How can a binder cover greasy side chains while satisfying the charges around them? This site on a DUF2188 domain-containing protein from Streptomyces poses that problem, with leucine, methionine and valine lying among acidic groups where a helix meets a strand.

Target sequence: MNPTMLDSGMVRRKKEKKRPPWGIPKGIVLLATPEGWRTSVLTESGMLCGRLDVPTNTDPQEARSAAAVMVMELARDFHDTHVEVSWEPPQEPWSWTAQVTLAAESDSPSPDAEG

Starting nanobody: QVQLVESGGGLVQPGGSLRLSCVASGFTSYAFRYGSMGWFRQAPGKEREGLSRISAGSGGSTSYSDSVKGRFTISRDNAKNTVYLQMNSLKPEDTAVYYCARYWIFEGIDSSILYWGQGTQVTVSS

Modelled complex:
Amino acid sequence: MNPTMLDSGMVRRKKEKKRPPWGIPKGIVLLATPEGWRTSVLTESGMLCGRLDVPTNTDPQEARSAAAVMVMELARDFHDTHVEVSWEPPQEPWSWTAQVTLAAESDSPSPDAEG
Amino acid sequence: QVQLVESGGGLVQPGGSLRLSCVASGFTSYAFRYGSMGWFRQAPGKEREGLSRISAGSGGSTSYSDSVKGRFTISRDNAKNTVYLQMNSLKPEDTAVYYCARYWIFEGIDSSILYWGQGTQVTVSS
Repeated sequence: MNPTMLDSGMVRRKKEKKRPPWGIPKGIVLLATPEGWRTSVLTESGMLCGRLDVPTNTDPQEARSAAAVMVMELARDFHDTHVEVSWEPPQEPWSWTAQVTLAAESDSPSPDAEG
Repeated sequence: QVQLVESGGGLVQPGGSLRLSCVASGFTSYAFRYGSMGWFRQAPGKEREGLSRISAGSGGSTSYSDSVKGRFTISRDNAKNTVYLQMNSLKPEDTAVYYCARYWIFEGIDSSILYWGQGTQVTVSS
């Protein structure tokens, strides 16, 4: 049985969400590989590594948008925090890195991240 | 804020078909299309089981549990913020409450389901 499709045990139902042992996201690395898109999210206290759930042939700009949305939802839902994602110019054709920073307070508009 | 609302359940005879819909609201800036979606079900007295997943974007990657593969089809319409489950060849053991979910997956931890729907009942009986 694959626990990754299950389970309410991770999502705090009402109460139990798990506070992740990692802090607020600070960065993203996104890699195009022959087996698909992989992502690493650097946080204040560690790194989350995983697979971006998009088709293997997804365009890099679309993959970057998906990764950014994932990180913004993670920050909002697990840390109650709004963040912005800014993509750096790529150094390699298969790798993208982004900075993740706190968004301005609720009354100040935040620019969106470069995609 | 984000809510997922399922519909399309009901009573159907064995061998019949139903199409479930899951409409998402509360997303800003078209974010719905960038997350994975899935369908789960829970029969009375049993644990919730995952049935199907569709990837972000246009949904070009899908997977199914063995119990429904070949009979159920997941799809999405990002313009309508909607995910569907077409269920064919229904059997009495498909009777359950069906839930849609939005989530992502990290290695080494449980999948992170961000939002669940409220559920829709499907009953397959003569």

Every structure and binding outcome here comes from computation, not measurement. Numbering runs sequentially along each chain, without an antibody scheme. Each step is compared with the template, the best design so far.

## Step 1: S36P+S61T

Q: If S36P+S61T were the only difference from the starting nanobody, would binding remain the same?

A: No, predicted binding rises greatly, and the pair enters the template. In CDR1, proline loses serine's hydrogen bond to target D53 but still rests against it. CDR2 position 61 only grazes target P55, before and after. As the pose shifts, binder W104 trades packing for a hydrogen bond with target E73, and binder Y115 loses its bond to target D77. Proline may stiffen the loop, but neither substitution can be credited alone.

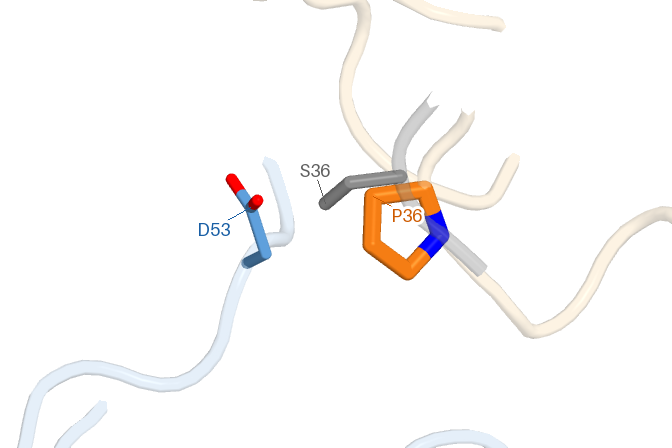
S36P beside target D53, with the old side chain gray, the new one orange and target residues blue. Dashes in these pictures mark polar contacts in a single prediction; the description keeps to bonds found in a majority of the models.

## Step 2: A56T+L114I

Q: Is A56T+L114I worth synthesizing if my goal is tighter binding?

A: No, it is predicted to bind far worse, with no reliable pose. In the template, A56 in CDR2 makes a backbone hydrogen bond with target D53, and L114 in CDR3 lies against target E73, D77 and F78. Both replacements branch close to the backbone, which may crowd either spot.

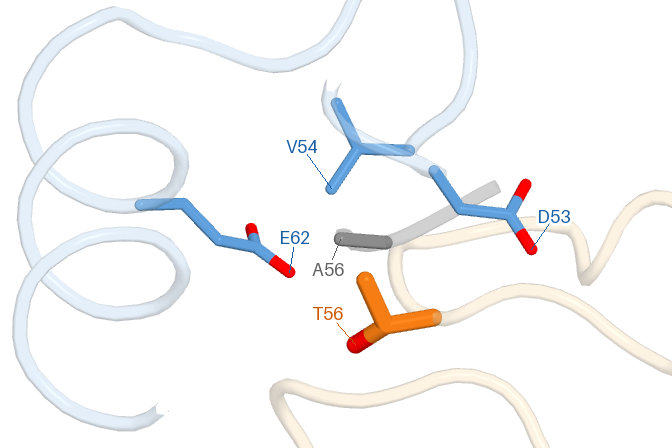
A56T near target D53, V54 and E62.

## Step 3: A56S+T61S

Q: Should I expect A56S+T61S to leave binding intact, or change it?

A: Expect a change for the worse. Binder S56 keeps the backbone bond and adds another to the backbone of target D53, while position 61 still skims target P55. However, binder S55 slips off target V54. The added bond may not repay the cost of taking a hydroxyl out of water, though T61S could also be responsible.

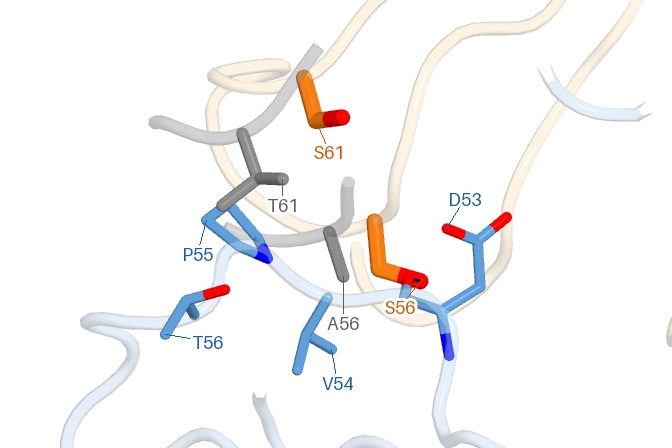
A56S+T61S with target D53, V54, P55 and T56.

## Step 4: P36S+E107D

Q: Does P36S+E107D disrupt association with the target?

A: No, predicted association is about the same, and the template stays. Binder S36 regains its hydrogen bond to target D53. In CDR3, the shorter D107 keeps the salt bridge to target R38 and the backbone bond to target C49, but leaves neighbouring G50. Either acid seems to serve, unless the two substitutions offset each other.

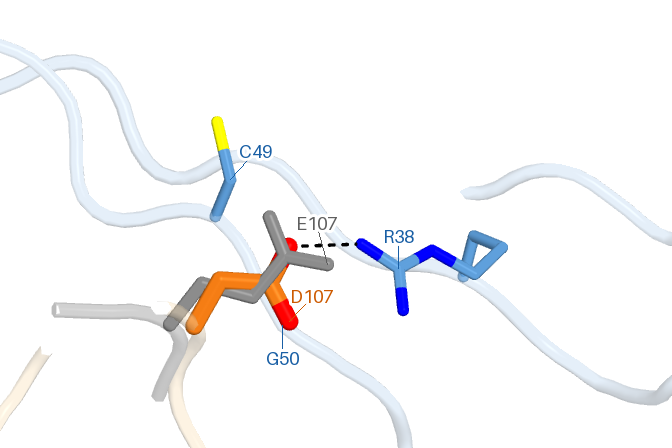
E107D with target R38, C49 and G50.

## Step 5: F106W

Q: With F106W as the only difference, would binding remain the same?

A: No, it is predicted to decrease. F106 in CDR3 nestles against target L48, M70 and L74. Tryptophan keeps the first two and reaches target V41, but loses L74 as the pose moves. This hydrophobic patch appears to suit the smaller ring.

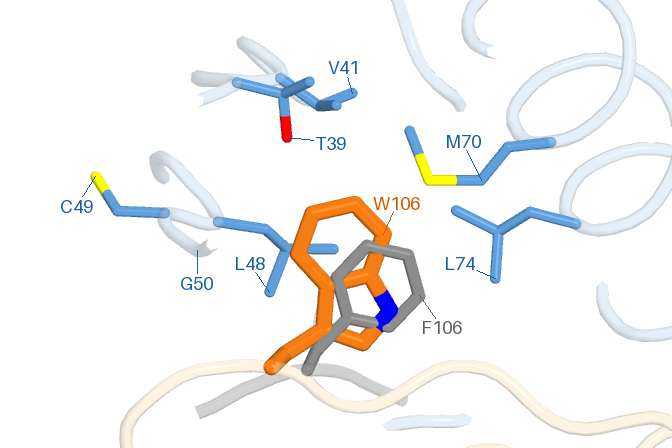
F106W among target V41, L48, M70 and L74.

## Step 6: G57M

Q: Is G57M worth making for tighter binding?

A: Yes, predicted binding improves, and G57M joins the template. Glycine in CDR2 hardly reaches target E62, whereas methionine lies against target V54, T58 and E62. Its flexible, nonpolar chain probably covers unused surface, outweighing the packing lost between binder R53 and target D53.

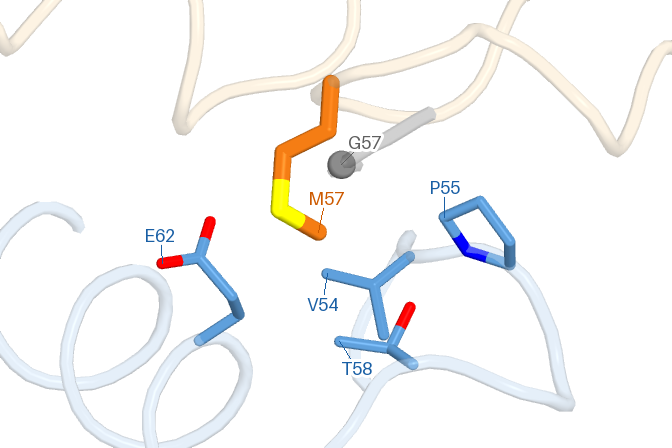
G57M with target V54, P55, T58 and E62.

## Step 7: L114I

Q: Should L114I leave binding intact, or change it?

A: It changes predicted binding for the worse. Leucine rests on target E73 and F78, but isoleucine meets target M10 instead, in a shifted pose whose new contacts elsewhere do not compensate. Since the two are isomers, shape probably matters here beyond greasiness.

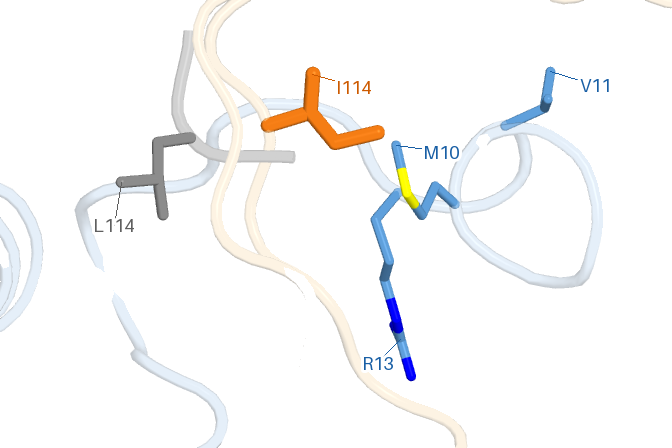
L114I near target M10, V11 and R13, with the old binder laid onto the new pose.

## Step 8: R102G+W104F

Q: Does R102G+W104F disrupt association?

A: Yes, predicted association suffers severely, and no trustworthy pose emerges. In the template's CDR3, R102 forms a salt bridge with target E73, while W104 hydrogen-bonds to that acid and covers target M70. Glycine lacks the charge and phenylalanine the ring NH, so the acid plausibly loses both partners.

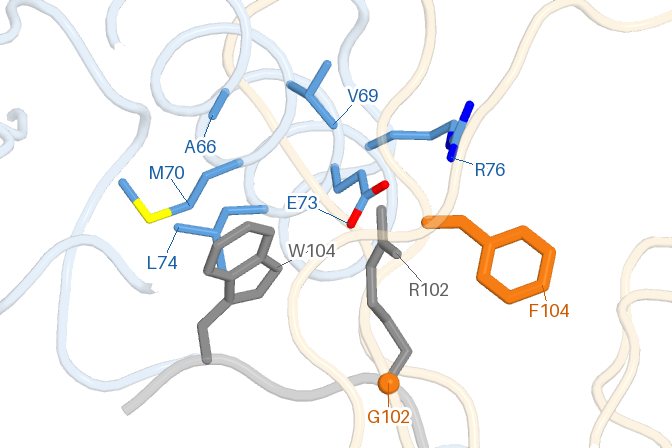
R102G+W104F laid onto the earlier pose, near target M70, E73 and L74.

## Step 9: A56S+S111D

Q: If only A56S+S111D changed, would binding stay the same?

A: No, computed binding decreases. Binder S56 bonds to the backbone of target D53, but alanine's backbone-to-backbone link is gone. CDR3 position 111, previously without a steady partner, now just brushes target K14. The lost link may be the cost, though the effects are not separated.

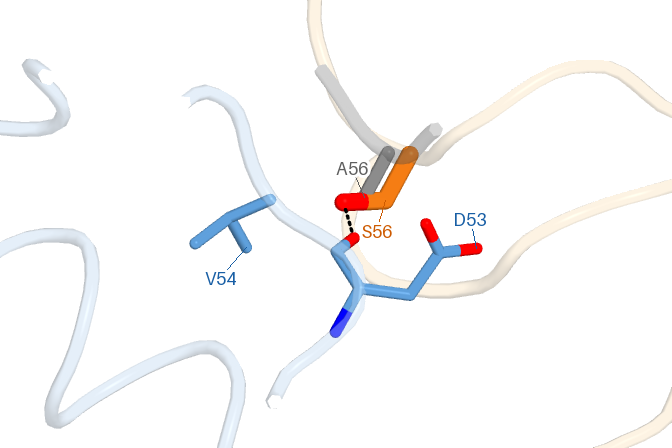
A56S beside target D53 and V54.

## Step 10: Y30F+P36A

Q: Is Y30F+P36A worth synthesizing for a tighter grip?

A: No, it is expected to bind worse. CDR1 position 30 has no steady target contact with either ring, and A36 touches target D53 as proline does. Binder M57 loses target T58, and binder E107 loses target G50, suggesting an indirect effect through loop shape.

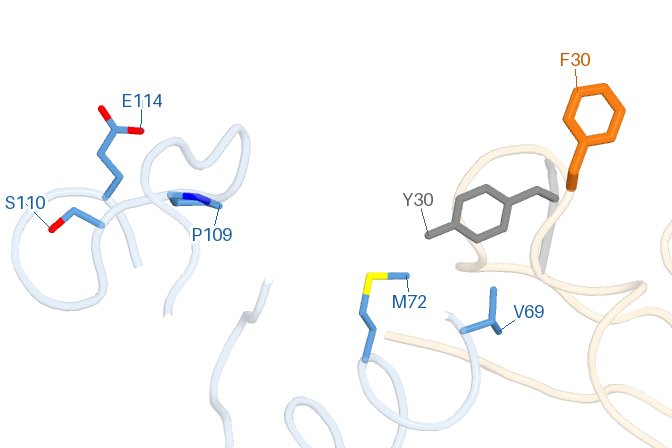
Y30F with target residues including V69 and M72.

## Step 11: Y34R+L114D

Q: Should I expect Y34R+L114D to preserve binding, or change it?

A: Expect a large change for the worse, with no dependable pose. Y34 in CDR1 hydrogen-bonds to target E62 and lies along the helix at S65, A66 and V69. Arginine could pair with the acid but probably cannot replace the ring. Meanwhile, aspartate puts negative charge where binder L114 meets target E73 and F78.

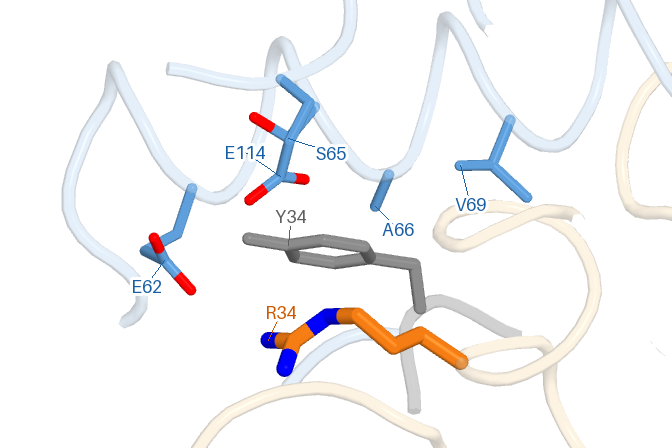
Y34R laid onto the earlier pose, near target E62, S65, A66 and V69.

## Step 12: S55G+S111P

Q: Does S55G+S111P disrupt association?

A: No, predicted association improves, and both substitutions enter the template. CDR2 position 55 gives up packing against target V54 and merely skims target D53. Binder position 111 has no steady contact before or after. These contacts do not explain the gain, which may come from altered loop conformations.

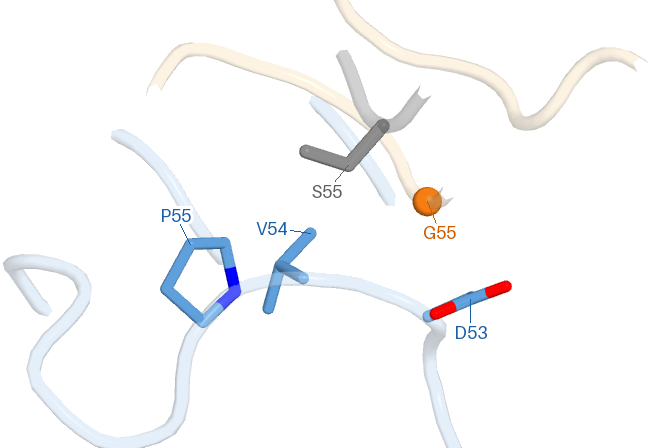
S55G beside target D53, V54 and P55.

## Step 13: Y34R+R102K

Q: Would binding remain the same with only Y34R+R102K changed?

A: No, predicted binding falls sharply, and the binder cannot be placed reliably. The tyrosine that bonds to target E62 and covers the helix is again removed. Lysine keeps the charge of binder R102, but may reach target E73 less well. Both failures with Y34R point to the tyrosine, without isolating it.

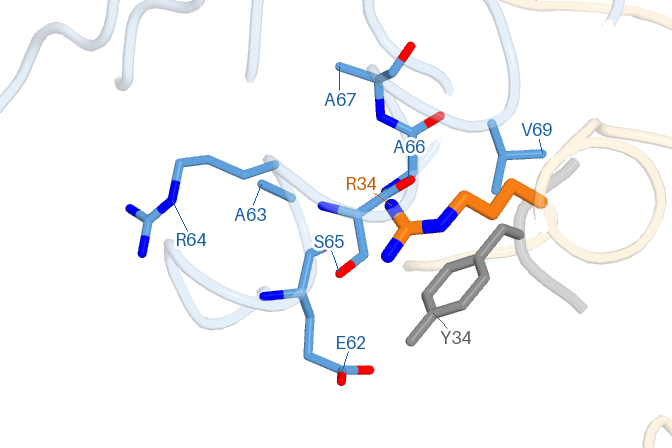
Y34R laid onto the earlier pose, beside target residues including E62, A66 and V69.

## Step 14: M57E+G60I

Q: Is M57E+G60I worth making if I want higher affinity?

A: No, predicted affinity is far lower. Binder M57 covers target V54, P55, T58 and E62, whereas glutamate brings a like charge close to E62, making repulsion a likely contributor. Also in CDR2, I60 loses glycine's faint contact with target P55.

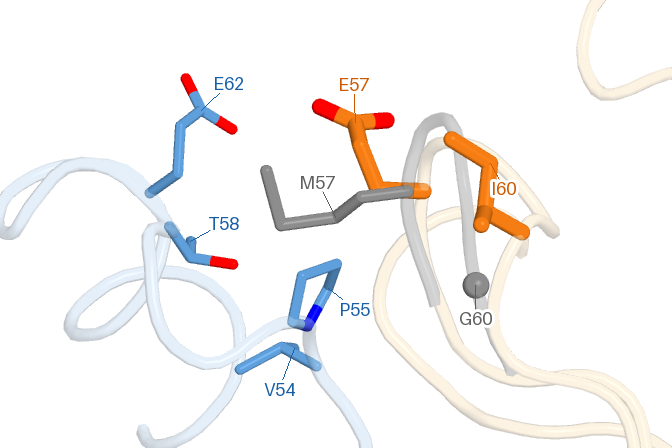
M57E+G60I with target V54, P55, T58 and E62.

## Step 15: A56S+I113L

Q: Should A56S+I113L leave binding intact, or alter it?

A: It makes modelled binding much worse. Binder S56 again bonds to target D53 without the backbone-to-backbone link. CDR3 position 113 swaps glancing contacts with target R13, K17 and F78 for one with P20. Although binder I105 gains packing, W104 loses its hydrogen bond to target E73, F106 leaves target L74, and E107 loses its salt bridge to target R38. These wider losses may explain the drop.

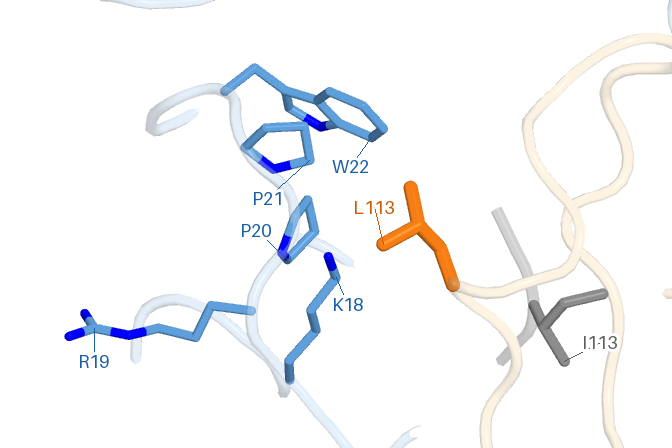
I113L near target K18, R19, P20, P21 and W22.

## Step 16: I113L+L114D

Q: Does I113L+L114D disrupt association?

A: Yes, predicted association weakens. Binder L113 now only grazes target M10. Binder D114 abandons leucine's place against target E73, D77 and F78 for a salt bridge with target K17. The acidic patch probably repels aspartate, and the new contacts seem insufficient compensation.

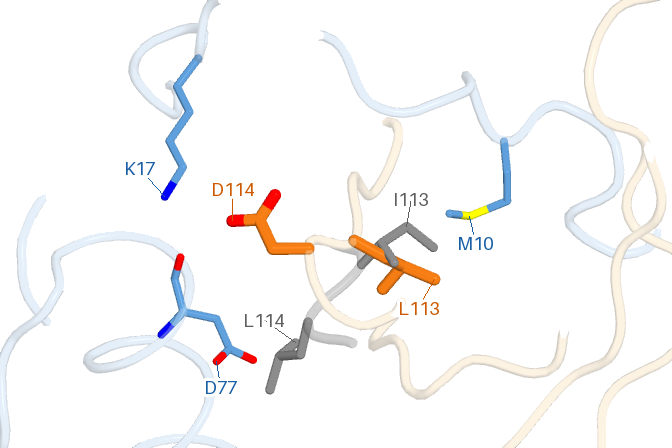
I113L+L114D near target M10, K17 and D77, with the old binder laid onto the new pose.

## Step 17: I113Q

Q: If I113Q were the only difference, would binding remain the same?

A: No, predicted binding drops greatly, leaving no credible pose. Isoleucine's light contacts with target R13, K17 and F78 do not explain so large a loss. It may support the shape of CDR3 in a way polar glutamine cannot.

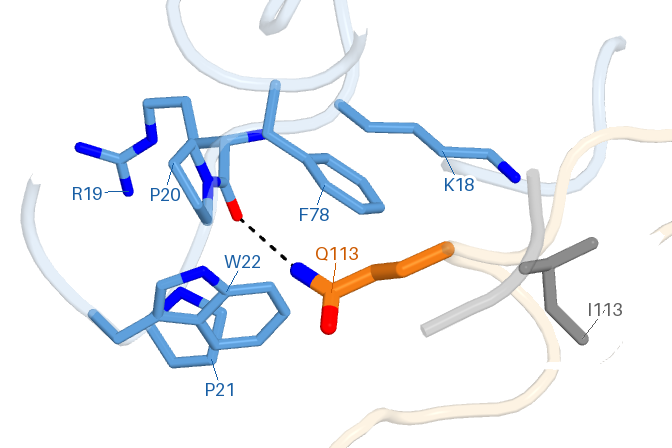
I113Q near target residues including P20, W22 and F78.

## What this target wants

The best design carries S36P+S55G+G57M+S61T+S111P. It has a confidently modelled interface and is predicted to bind far better than the start.

Final sequence: QVQLVESGGGLVQPGGSLRLSCVASGFTSYAFRYGPMGWFRQAPGKEREGLSRIGAMSGGTTSYSDSVKGRFTISRDNAKNTVYLQMNSLKPEDTAVYYCARYWIFEGIDPSILYWGQGTQVTVSS

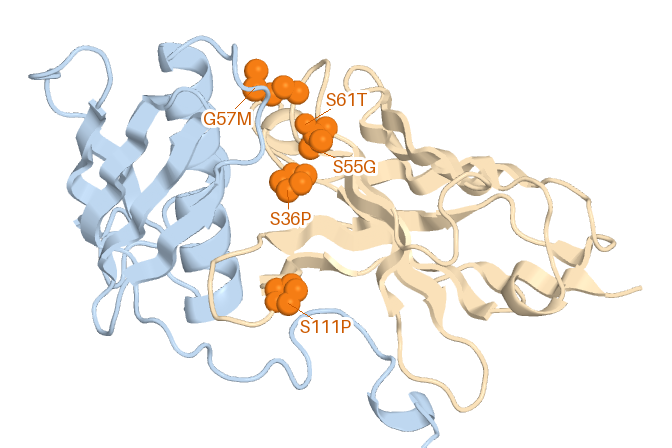
The final complex, with the target pale blue, the binder pale orange and side chains that differ from the start as orange spheres.

The predictions favor well-fitted nonpolar surface on the binder: Y34 along the helix, W104 and F106 over target M70 and L74, M57 beside target V54, and leucine at 114 against target F78. Around these, binder R33, R53 and R102 pair with target E62, D53 and E73 respectively, while an acid at 107 meets target R38. Backbone bonds from binder A56 and E107 complete the interface.

They also favor keeping binder I113 and the pairs S36P+S61T and S55G+S111P, perhaps for loop shape. They disfavor a larger ring at 106, isoleucine at 114 and glutamine at 113. On the less certain evidence of paired substitutions, they also discourage acids at 57 or 114, hydroxyls at 56, and replacing Y34, R102 or W104.